# Reshaping an antibody Fv against a fungal ubiquitin-like domain

The starting design is an antibody Fv that sets its third heavy-chain loop, CDR-H3, against an acidic patch on a ubiquitin-like domain-containing protein from Agaricomycetes.

Target: MGVGEEGEDIKPKLNVNIEYEGQICTMKLKSVTPFAKVFQAAEKRFNKEPGTLKFLFEGQRLRAEMTPAEVAMEDGDTIDAHLEQLGGAHCGQSMAST

Starting design: VH: QVQLQESGPGLVKPSETLSLTCTVSGFSLTKSQLHWVRQAPGKGLEWLGVIDGKGKPTYNTPFTSRLTISVDTSKNQFSLKLSSVTAADTAVYYCARERSRAFSHWGQGTLVTVSS VL: EIVLTQSPDFQSVTPKEKVTITCRASQSVSIYLHWYQQKPDQSPKLLIKHASLLQSGIPSRFSGSGSGTDFTLTINSLEAEDAATYYCQQGDSLPLTFGQGTKLEIK

Predicted complex (target, then binder):
Amino acid sequence: MGVGEEGEDIKPKLNVNIEYEGQICTMKLKSVTPFAKVFQAAEKRFNKEPGTLKFLFEGQRLRAEMTPAEVAMEDGDTIDAHLEQLGGAHCGQSMAST
Amino acid sequence: QVQLQESGPGLVKPSETLSLTCTVSGFSLTKSQLHWVRQAPGKGLEWLGVIDGKGKPTYNTPFTSRLTISVDTSKNQFSLKLSSVTAADTAVYYCARERSRAFSHWGQGTLVTVSS
Amino acid sequence: EIVLTQSPDFQSVTPKEKVTITCRASQSVSIYLHWYQQKPDQSPKLLIKHASLLQSGIPSRFSGSGSGTDFTLTINSLEAEDAATYYCQQGDSLPLTFGQGTKLEIK
Repeated sequence: MGVGEEGEDIKPKLNVNIEYEGQICTMKLKSVTPFAKVFQAAEKRFNKEPGTLKFLFEGQRLRAEMTPAEVAMEDGDTIDAHLEQLGGAHCGQSMAST
Repeated sequence: QVQLQESGPGLVKPSETLSLTCTVSGFSLTKSQLHWVRQAPGKGLEWLGVIDGKGKPTYNTPFTSRLTISVDTSKNQFSLKLSSVTAADTAVYYCARERSRAFSHWGQGTLVTVSS
Repeated sequence: EIVLTQSPDFQSVTPKEKVTITCRASQSVSIYLHWYQQKPDQSPKLLIKHASLLQSGIPSRFSGSGSGTDFTLTINSLEAEDAATYYCQQGDSLPLTFGQGTKLEIK
């Protein structure tokens, strides 16, 4: 069976690097898989609570529901992780505890 | 198969404009950062500038008055023009594709000699 | 502008020996320091990106380390084909800059 046969759906995995403050972890995901679990794993690997990091790729903020394919990510590409801005200033939150 | 290939005249007269084209394949120009880098004979590498996927260029400071980088997505090409050239502009010129701030793919380079 | 200073400028090395090349940045570039190999009459080839990530197709005898301002490229058992000029490049901030190069020759 050659090309054009609908045998198995082959979805190659990408090696994706995530950098945070000089630390790198590398994870694999399919190009059609949302980043959500990769972001969770990165936060755990970098010892951060869920939701405390923002993720940028080539200047674009990535949302957890986006996929590598949507942003044209290639094997071996790097995501830049940063602390979510701010804690205190305009972002907002004084805790509702006030 | 990412490929980049420089083309253009190998000889340019002083005070004229050096004009080069990089023809690309195997990737999307609109989602890529594309650079020009040069190397004078026997010397190191010098970054000239970049054009982003939206067609906005950024130039190295010494070249801001003389350098134009542009893109033509319909031809899969991006271009370099360097005006008012002197012998100091004699170099091999490379186009290169950036991924994550590193130059992942390079053209073969083209020597441009500035001579009367 | 971030200046990258490589050391040494030149080294003549016996095959099978370990080679270390350093690159020092004038200010922090985090992990955004990359290494290239350039052989005569060839374009540069990316060996290592982000200080330590070995690129596909590059022999495992190459490795890189460092962050901030001090970086090292290591060739653990030099082979004759490794004779080349090696460049570091920072990708942290514009303008992008290269080190002056380190030429390796085989004794």

Prefixes H: and L: mark the binder's heavy and light chains, each numbered sequentially, and unprefixed numbered residues are the target's. CDR-H3 forms salt bridges with Glu74 and Asp77, while the light chain covers the strands bearing Asn17, Glu19, Ile24 and Thr78. All structures and effects on binding here are computed, not measured. Each round alters the parent sequence, the best design so far.

## Round 1: H:Arg99 to Lys, L:Tyr32 to Asp

H:Arg99 in CDR-H3 pairs with Glu74 and Asp77 and hydrogen-bonds to the Ala72 backbone. L:Tyr32 in CDR-L1 hydrogen-bonds to Glu19 and Asp80. The swaps are computed to be unfavorable, and no reliable pose emerges. Lysine may not reproduce arginine's bonding network, and aspartate probably repels the acids.

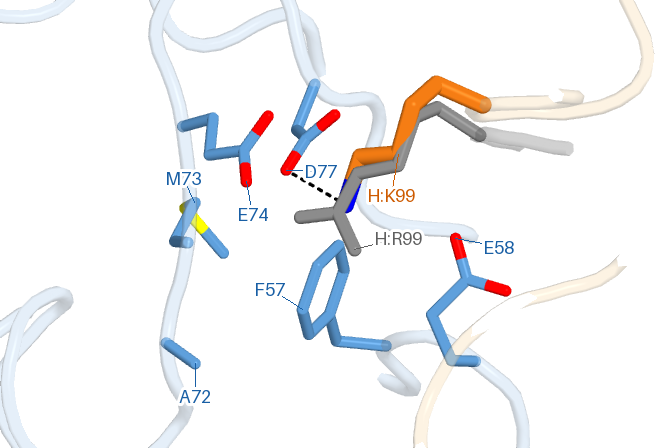
H:Arg99 to Lys near Ala72, Glu74 and Asp77, with the old side chain gray, the new one orange and target residues blue. Dashes in these pictures mark polar contacts in a single prediction; the text counts only contacts that most of the models share.

## Round 2: H:Arg99 to Lys, L:Tyr32 to Asn

The same salt bridges and hydrogen bonds are involved, now with a neutral replacement for tyrosine. This pair is also computed to be unfavorable, with an uncertain pose. Repulsion from aspartate is therefore unlikely to be the whole explanation for round 1.

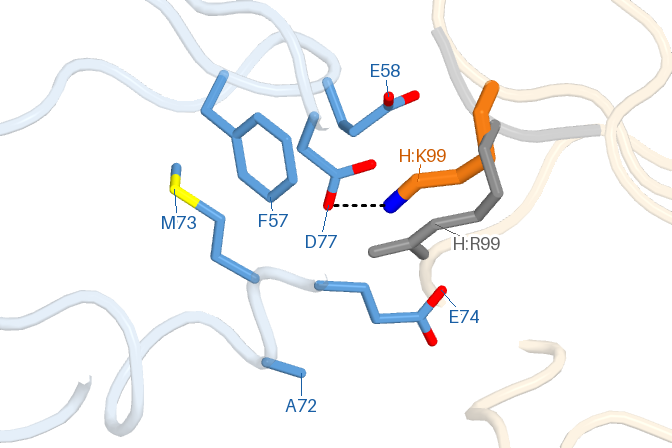
H:Arg99 to Lys near Ala72, Glu74 and Asp77.

## Round 3: H:Gly53 to Ile, L:Asp92 to Asn

Neither residue, in CDR-H2 and CDR-L3 respectively, has a steady target partner. The result is computed to be favorable, and both swaps enter the parent sequence. The replacements also lack partners, so contacts do not explain the gain, although shedding negative charge may suit an acidic target.

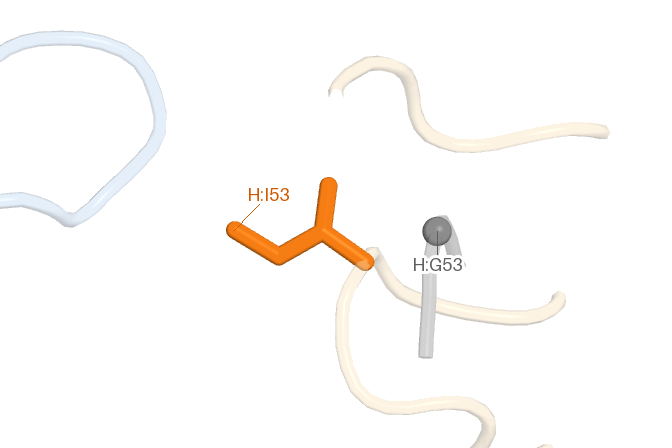
H:Gly53 to Ile, with no target residue close enough to draw.

## Round 4: H:Ser28 to Asp, H:Gln33 to Ser, H:Ser100 to Thr

In CDR-H1, H:Ser28 is free of the target and H:Gln33 grazes Glu58. H:Ser100 in CDR-H3 hydrogen-bonds to Glu58 through its own backbone, and also to the backbone of Thr78. Together the swaps are computed to be unfavorable.

H:Ser33 bonds to Ser94, while H:Thr100 nestles against Phe57, Asp77 and Thr78 but loses the Thr78 bond. That loss or the added acid may outweigh the new contacts.

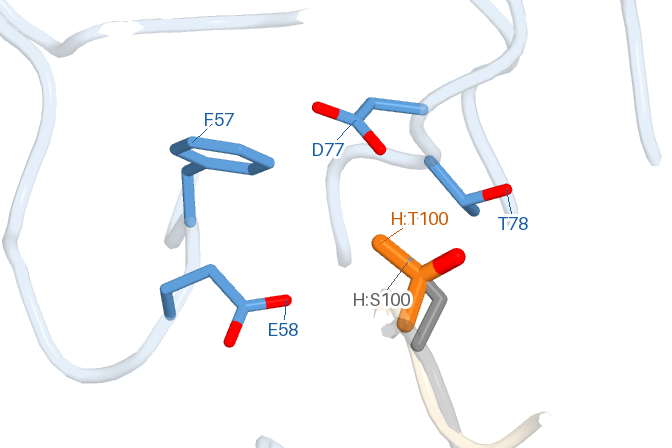
H:Ser100 to Thr near Phe57, Asp77 and Thr78, with the old binder overlaid on the new pose.

## Round 5: H:Lys31 to Trp, L:Ile31 to Leu, L:Leu53 to Thr

H:Lys31 in CDR-H1 rests on Ala72. L:Ile31 in CDR-L1 lies across Glu19, Gly22 and Ile24, and L:Leu53 in CDR-L2 covers Asn17 and Ile24. The set is computed to be unfavorable.

Tryptophan reaches Phe57, Gln60 and Val71, but L:Leu31 misses Glu19 and L:Thr53 disengages. Thinner light-chain packing is a plausible cause.

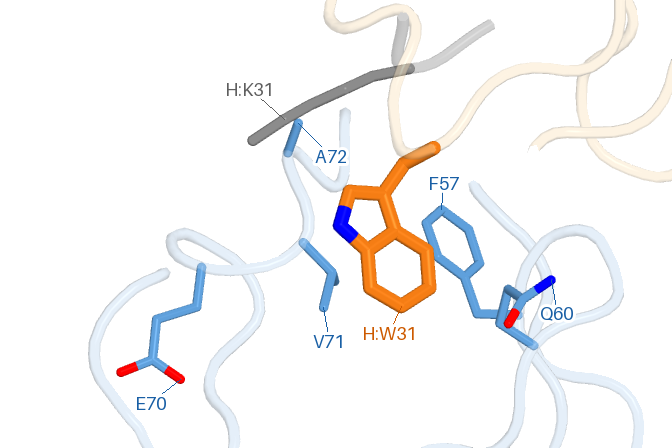
H:Lys31 to Trp near Phe57, Gln60, Val71 and Ala72.

## Round 6: H:Ser28 to Asp, H:Thr30 to Ser, H:Ser100 to Glu, L:Val29 to Ile

Of these residues only H:Ser100 engages the target, at Glu58 and Thr78. The combination is computed to be strongly unfavorable, and the Fv cannot be placed with confidence. A long, negative glutamate beside Glu58 and Asp77 is the likeliest problem.

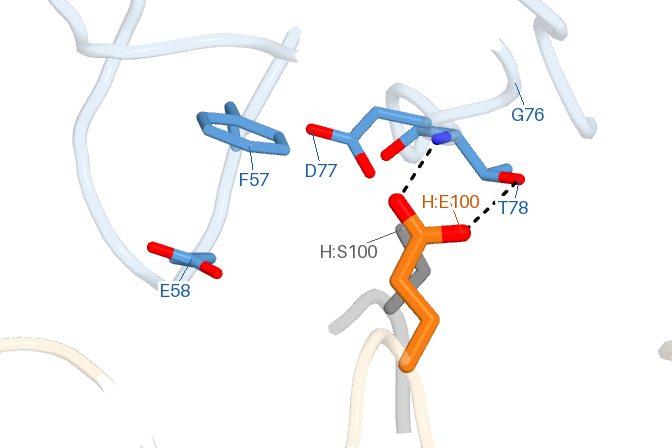
H:Ser100 to Glu near Glu58, Asp77 and Thr78.

## Round 7: H:Ile53 to Gly, H:Pro57 to Ala, H:Glu98 to Arg

The CDR-H2 residues H:Ile53 and H:Pro57 make no lasting contact, while H:Glu98 in CDR-H3 sits near the like-charged Glu58. Computed to be favorable, these swaps join L:Asn92 in the parent sequence, restoring the original glycine. H:Arg98 finds no steady partner here, so relief of repulsion is a likelier reason than a new bond.

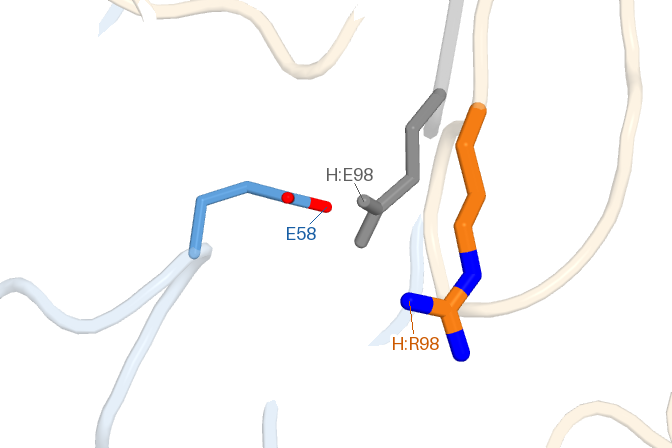
H:Glu98 to Arg near Glu58.

## Round 8: L:Ile31 to Met, L:Tyr32 to Trp, L:Lys49 to Val, L:Leu53 to Tyr

L:Ile31 and L:Leu53 both touch Ile24, L:Tyr32 bonds to Glu19, and the framework residue L:Lys49 bonds to the Gly76 backbone. Replacing them is computed to be strongly unfavorable and leaves no dependable pose. Larger rings may crowd the strands, and valine's side chain cannot donate lysine's hydrogen bond.

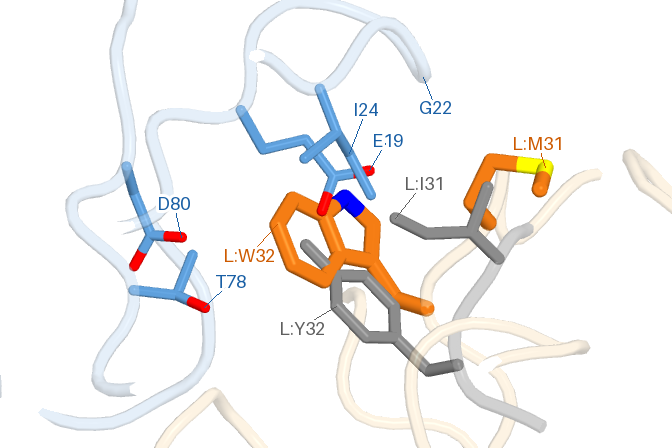
L:Tyr32 to Trp and L:Ile31 to Met near Glu19, Gly22 and Ile24.

## Round 9: H:Lys31 to Arg, H:Leu34 to Asn, H:Ser100 to Thr, L:Tyr32 to Lys

H:Lys31 and H:Leu34 have no steady partners in this parent sequence. H:Ser100 bonds to Glu58 and Thr78, and L:Tyr32 to Glu19. The outcome is computed to be unfavorable.

H:Arg31 brushes Gln60 and Val71, H:Thr100 trades the Thr78 bond for broader packing, and L:Lys32 loses Glu19. The missing bonds may matter, as may a polar asparagine at a position that usually faces the antibody's core.

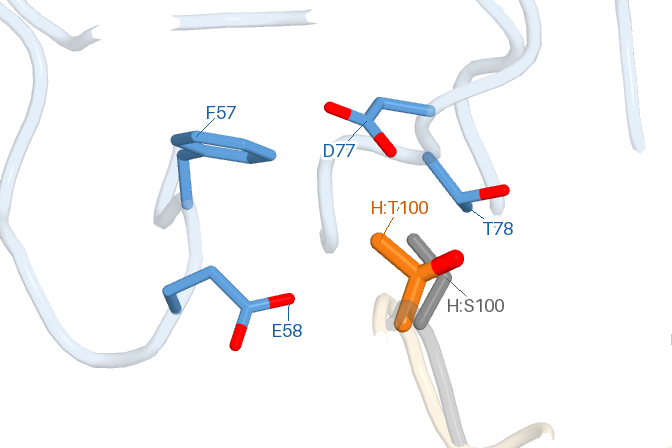
H:Ser100 to Thr near Phe57, Glu58, Asp77 and Thr78.

## Round 10: H:Arg98 to Glu, L:Val29 to Ile

Neither the CDR-H3 arginine nor the CDR-L1 valine touches the target consistently. The pair is computed to be unfavorable. Their replacements make no steady contact either, but longer-range repulsion of the glutamate would be consistent with round 7.

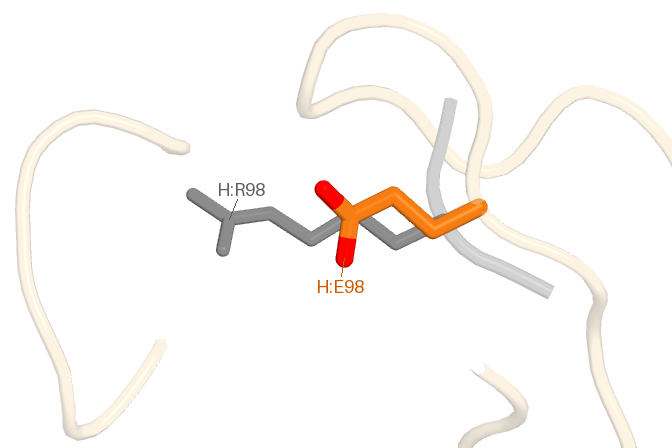
H:Arg98 to Glu, with no target residue close enough to draw.

## Round 11: L:Ile31 to Asn, L:Lys49 to Asn

L:Ile31 spans Glu19, Gly22 and Ile24, and L:Lys49 reaches the Gly76 backbone. Asparagine at both sites is computed to be strongly unfavorable.

L:Asn31 retains only Glu19, L:Asn49 merely skims Thr78, and neighboring L:His50 loses its hydrogen bond to Thr78. Asparagine seems too polar for the first site and too short for the second.

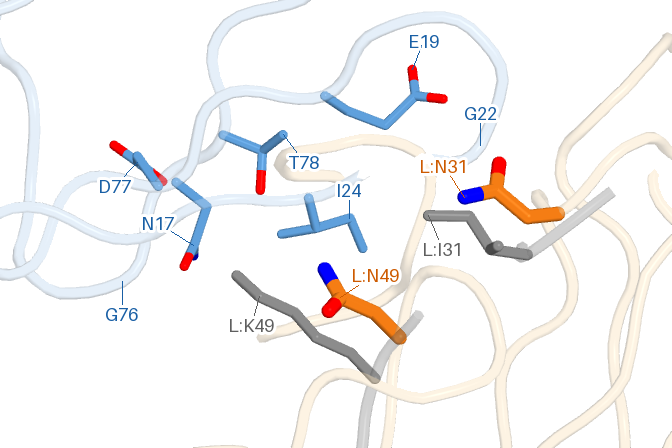
L:Ile31 to Asn and L:Lys49 to Asn near Glu19, Ile24, Gly76 and Thr78.

## Round 12: H:Ser28 to Asp, H:Gly53 to Gln, H:Ser100 to Asn, H:Phe103 to Leu

Only H:Ser100, bonded to Glu58 and Thr78, meets the target. The swaps are computed to be strongly unfavorable.

H:Asn100 keeps those bonds and adds contacts, but H:Arg101 loses a salt bridge to Asp80 and L:Tyr32 its bond to Glu19. The larger amide or the removal of phenylalanine may reshape CDR-H3 at its neighbors' expense.

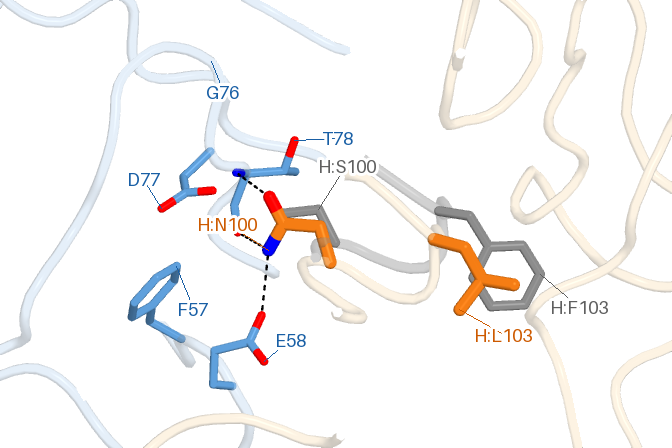
H:Ser100 to Asn and H:Phe103 to Leu, shown with Glu58, Asp77 and Thr78.

## Round 13: H:Lys31 to Arg, H:Ala57 to Thr, H:Ser100 to Thr, L:Gly91 to Ser

H:Ser100 holds Glu58 and Thr78, while the others, including L:Gly91 in CDR-L3, lack steady partners. This set is computed to be favorable and is carried forward.

H:Thr100 fits against Phe57, Asp77 and Thr78 while keeping serine's hydrogen bonds. H:Arg31 rests on Ala72, and L:Ser91 grazes Ala96 and Ser97. Added packing with the Thr78 bond intact may distinguish this round from rounds 4 and 9, though no single swap can take the credit.

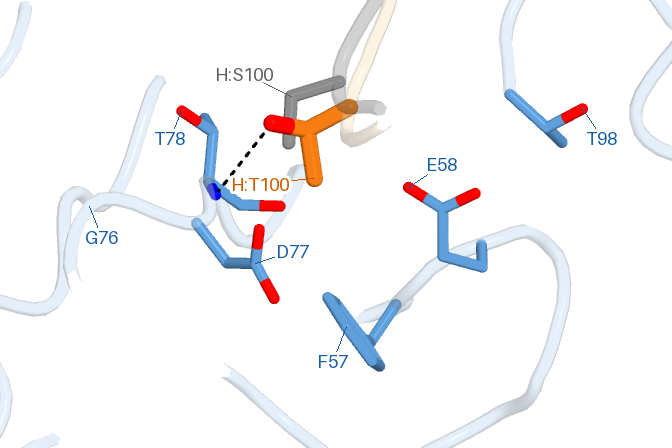
H:Ser100 to Thr near Phe57, Glu58, Asp77 and Thr78.

## Round 14: H:Lys56 to Tyr, L:Tyr32 to Arg, L:Leu53 to Phe

H:Lys56 in CDR-H2 lies against Met95, L:Tyr32 holds Glu19, and L:Leu53 covers Asn17 and Ile24. The change is computed to be strongly unfavorable.

H:Tyr56 leaves Met95, L:Arg32 scarcely meets Glu19, and L:Phe53 keeps only Ile24. H:Thr100 and L:His50 lose their Thr78 bonds. H:Arg101 gains salt bridges to Glu19 and Asp80, which apparently cannot offset the poorer fit.

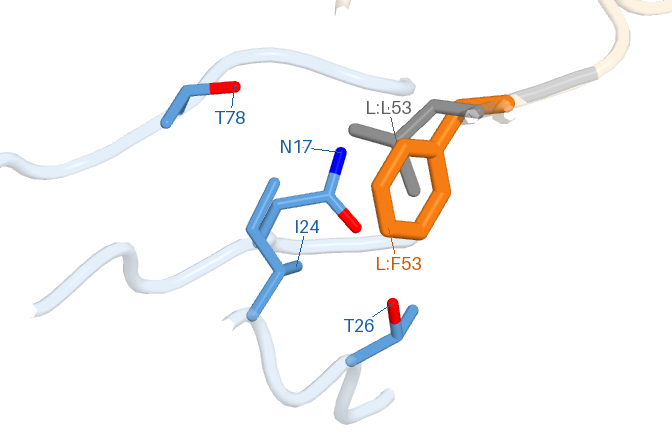
L:Leu53 to Phe near Asn17, Ile24 and Thr26.

## Round 15: H:Phe27 to Tyr, H:Gln33 to Glu

In CDR-H1, H:Phe27 has no target partner and H:Gln33 now hydrogen-bonds to Thr98. These swaps are computed to be unfavorable. H:Glu33 loses that bond, and H:Arg101 exchanges Ser97 for Asp80. Glutamate resembles glutamine in shape, but its charge and lack of a side-chain donor may suit the site less well.

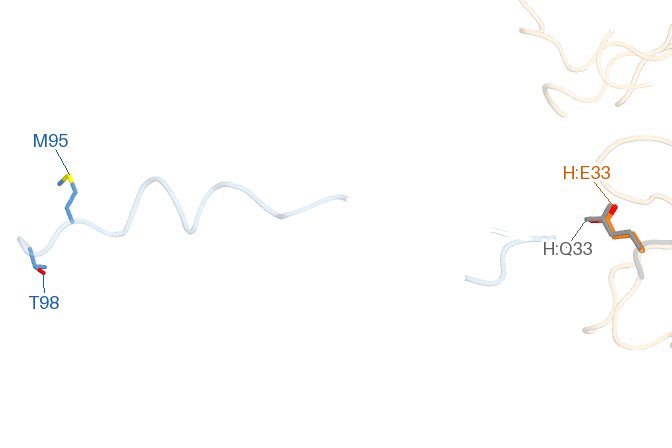
H:Gln33 to Glu near Met95 and Thr98.

## Round 16: H:Gln33 to Tyr, H:Thr100 to Val

H:Gln33 bonds to Thr98, and H:Thr100 to Glu58 and Thr78. The pair is computed to be strongly unfavorable, with no trustworthy pose. Valine has threonine's shape without its hydroxyl, suggesting a lost polar anchor, though the bulky tyrosine could equally be responsible.

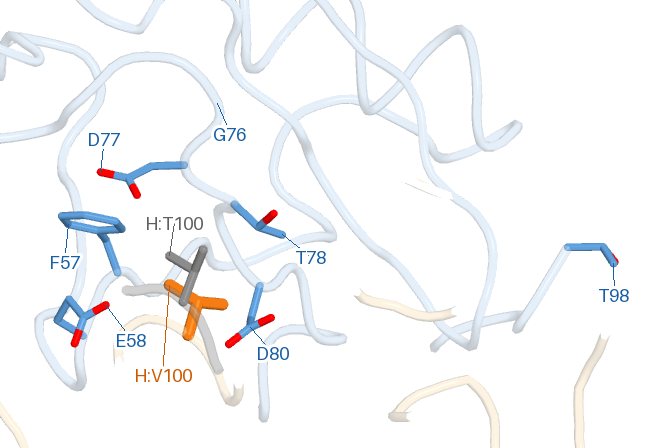
H:Thr100 to Val near Phe57, Glu58, Asp77 and Thr78.

## Round 17: H:Thr100 to Asn, H:Arg101 to His, L:Lys49 to Tyr

H:Thr100 sits against Phe57, Asp77 and Thr78, H:Arg101 touches Ser97, and L:Lys49 bonds to Gly76. The result is computed to be strongly unfavorable.

Histidine keeps Ser97, and tyrosine bonds to both Gly76 and Asn17. However, H:Asn100 gives up packing against Phe57 and Thr78, L:His50 loses its Thr78 bond, and H:Arg31 leaves Ala72. A disturbed fit around Thr78 may again contribute.

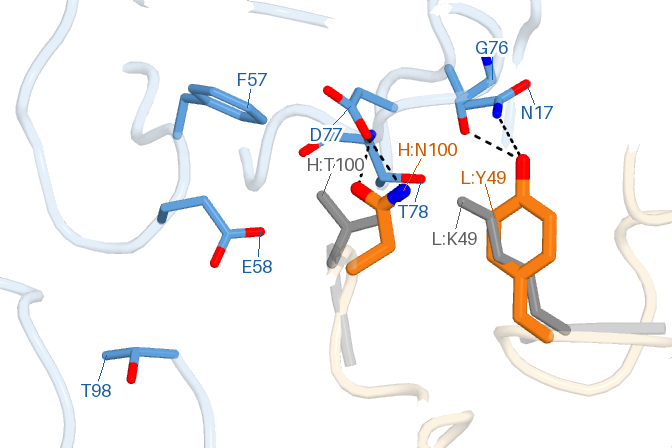
H:Thr100 to Asn and L:Lys49 to Tyr near Asn17, Gly76, Asp77 and Thr78.

## Round 18: H:Gln33 to Ser, H:Arg98 to Glu, H:Thr100 to Ser

H:Gln33 bonds to Thr98, H:Arg98 now bonds to the backbones of Met95 and Ala96, and H:Thr100 contacts Phe57, Asp77 and Thr78. Together the swaps are computed to be strongly unfavorable.

The pose shifts: H:Ser33 only brushes Ser94 and Ala96, H:Glu98 retains just Met95, and H:Ser100 loses Phe57 and Asp77. Smaller side chains and reversed charge probably loosen the hold on both the acidic patch and the C-terminal segment.

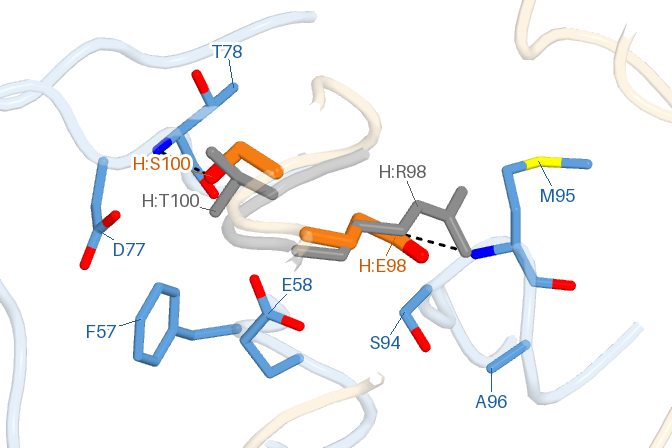
H:Thr100 to Ser and H:Arg98 to Glu near Phe57, Glu58, Met95 and Ala96.

## The resulting design

The best design comes from round 13 and is computed to be far more favorable than the start, with a confidently predicted interface. It differs from the start by H:Arg31, H:Thr57, H:Arg98, H:Thr100, L:Ser91 and L:Asn92.

Final design: VH: QVQLQESGPGLVKPSETLSLTCTVSGFSLTRSQLHWVRQAPGKGLEWLGVIDGKGKTTYNTPFTSRLTISVDTSKNQFSLKLSSVTAADTAVYYCARRRTRAFSHWGQGTLVTVSS VL: EIVLTQSPDFQSVTPKEKVTITCRASQSVSIYLHWYQQKPDQSPKLLIKHASLLQSGIPSRFSGSGSGTDFTLTINSLEAEDAATYYCQQSNSLPLTFGQGTKLEIK

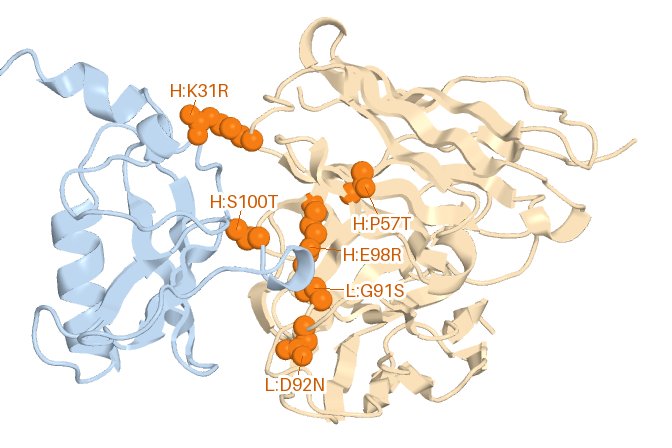
The final complex, with the target pale blue, the binder pale orange and side chains that differ from the start as orange spheres.

## What this target wants from a binder

The predictions favor a positive CDR-H3, with H:Arg97 pairing with Glu74, H:Arg99 with Asp77, and H:Arg98 bonding to the backbone of Met95 and Ala96. Beside them they favor a small hydroxyl side chain, best seen when H:Thr100 fits against Phe57 while bonding to Thr78. H:Gln33 and H:Lys56 help hold the target's C-terminal segment.

On the light chain, the predictions favor aliphatic L:Ile31 and L:Leu53 over Ile24, the hydrogen-bonding ring of L:Tyr32 at Glu19, the long donor L:Lys49 at Gly76, and L:His50 at Thr78.

Because the swaps come in groups, these individual preferences remain inferences. The predictions argue against adding acids near the interface, placing bulkier rings or short polar groups over the strands, and gaining new contacts at the cost of the hydrogen bonds to Thr78.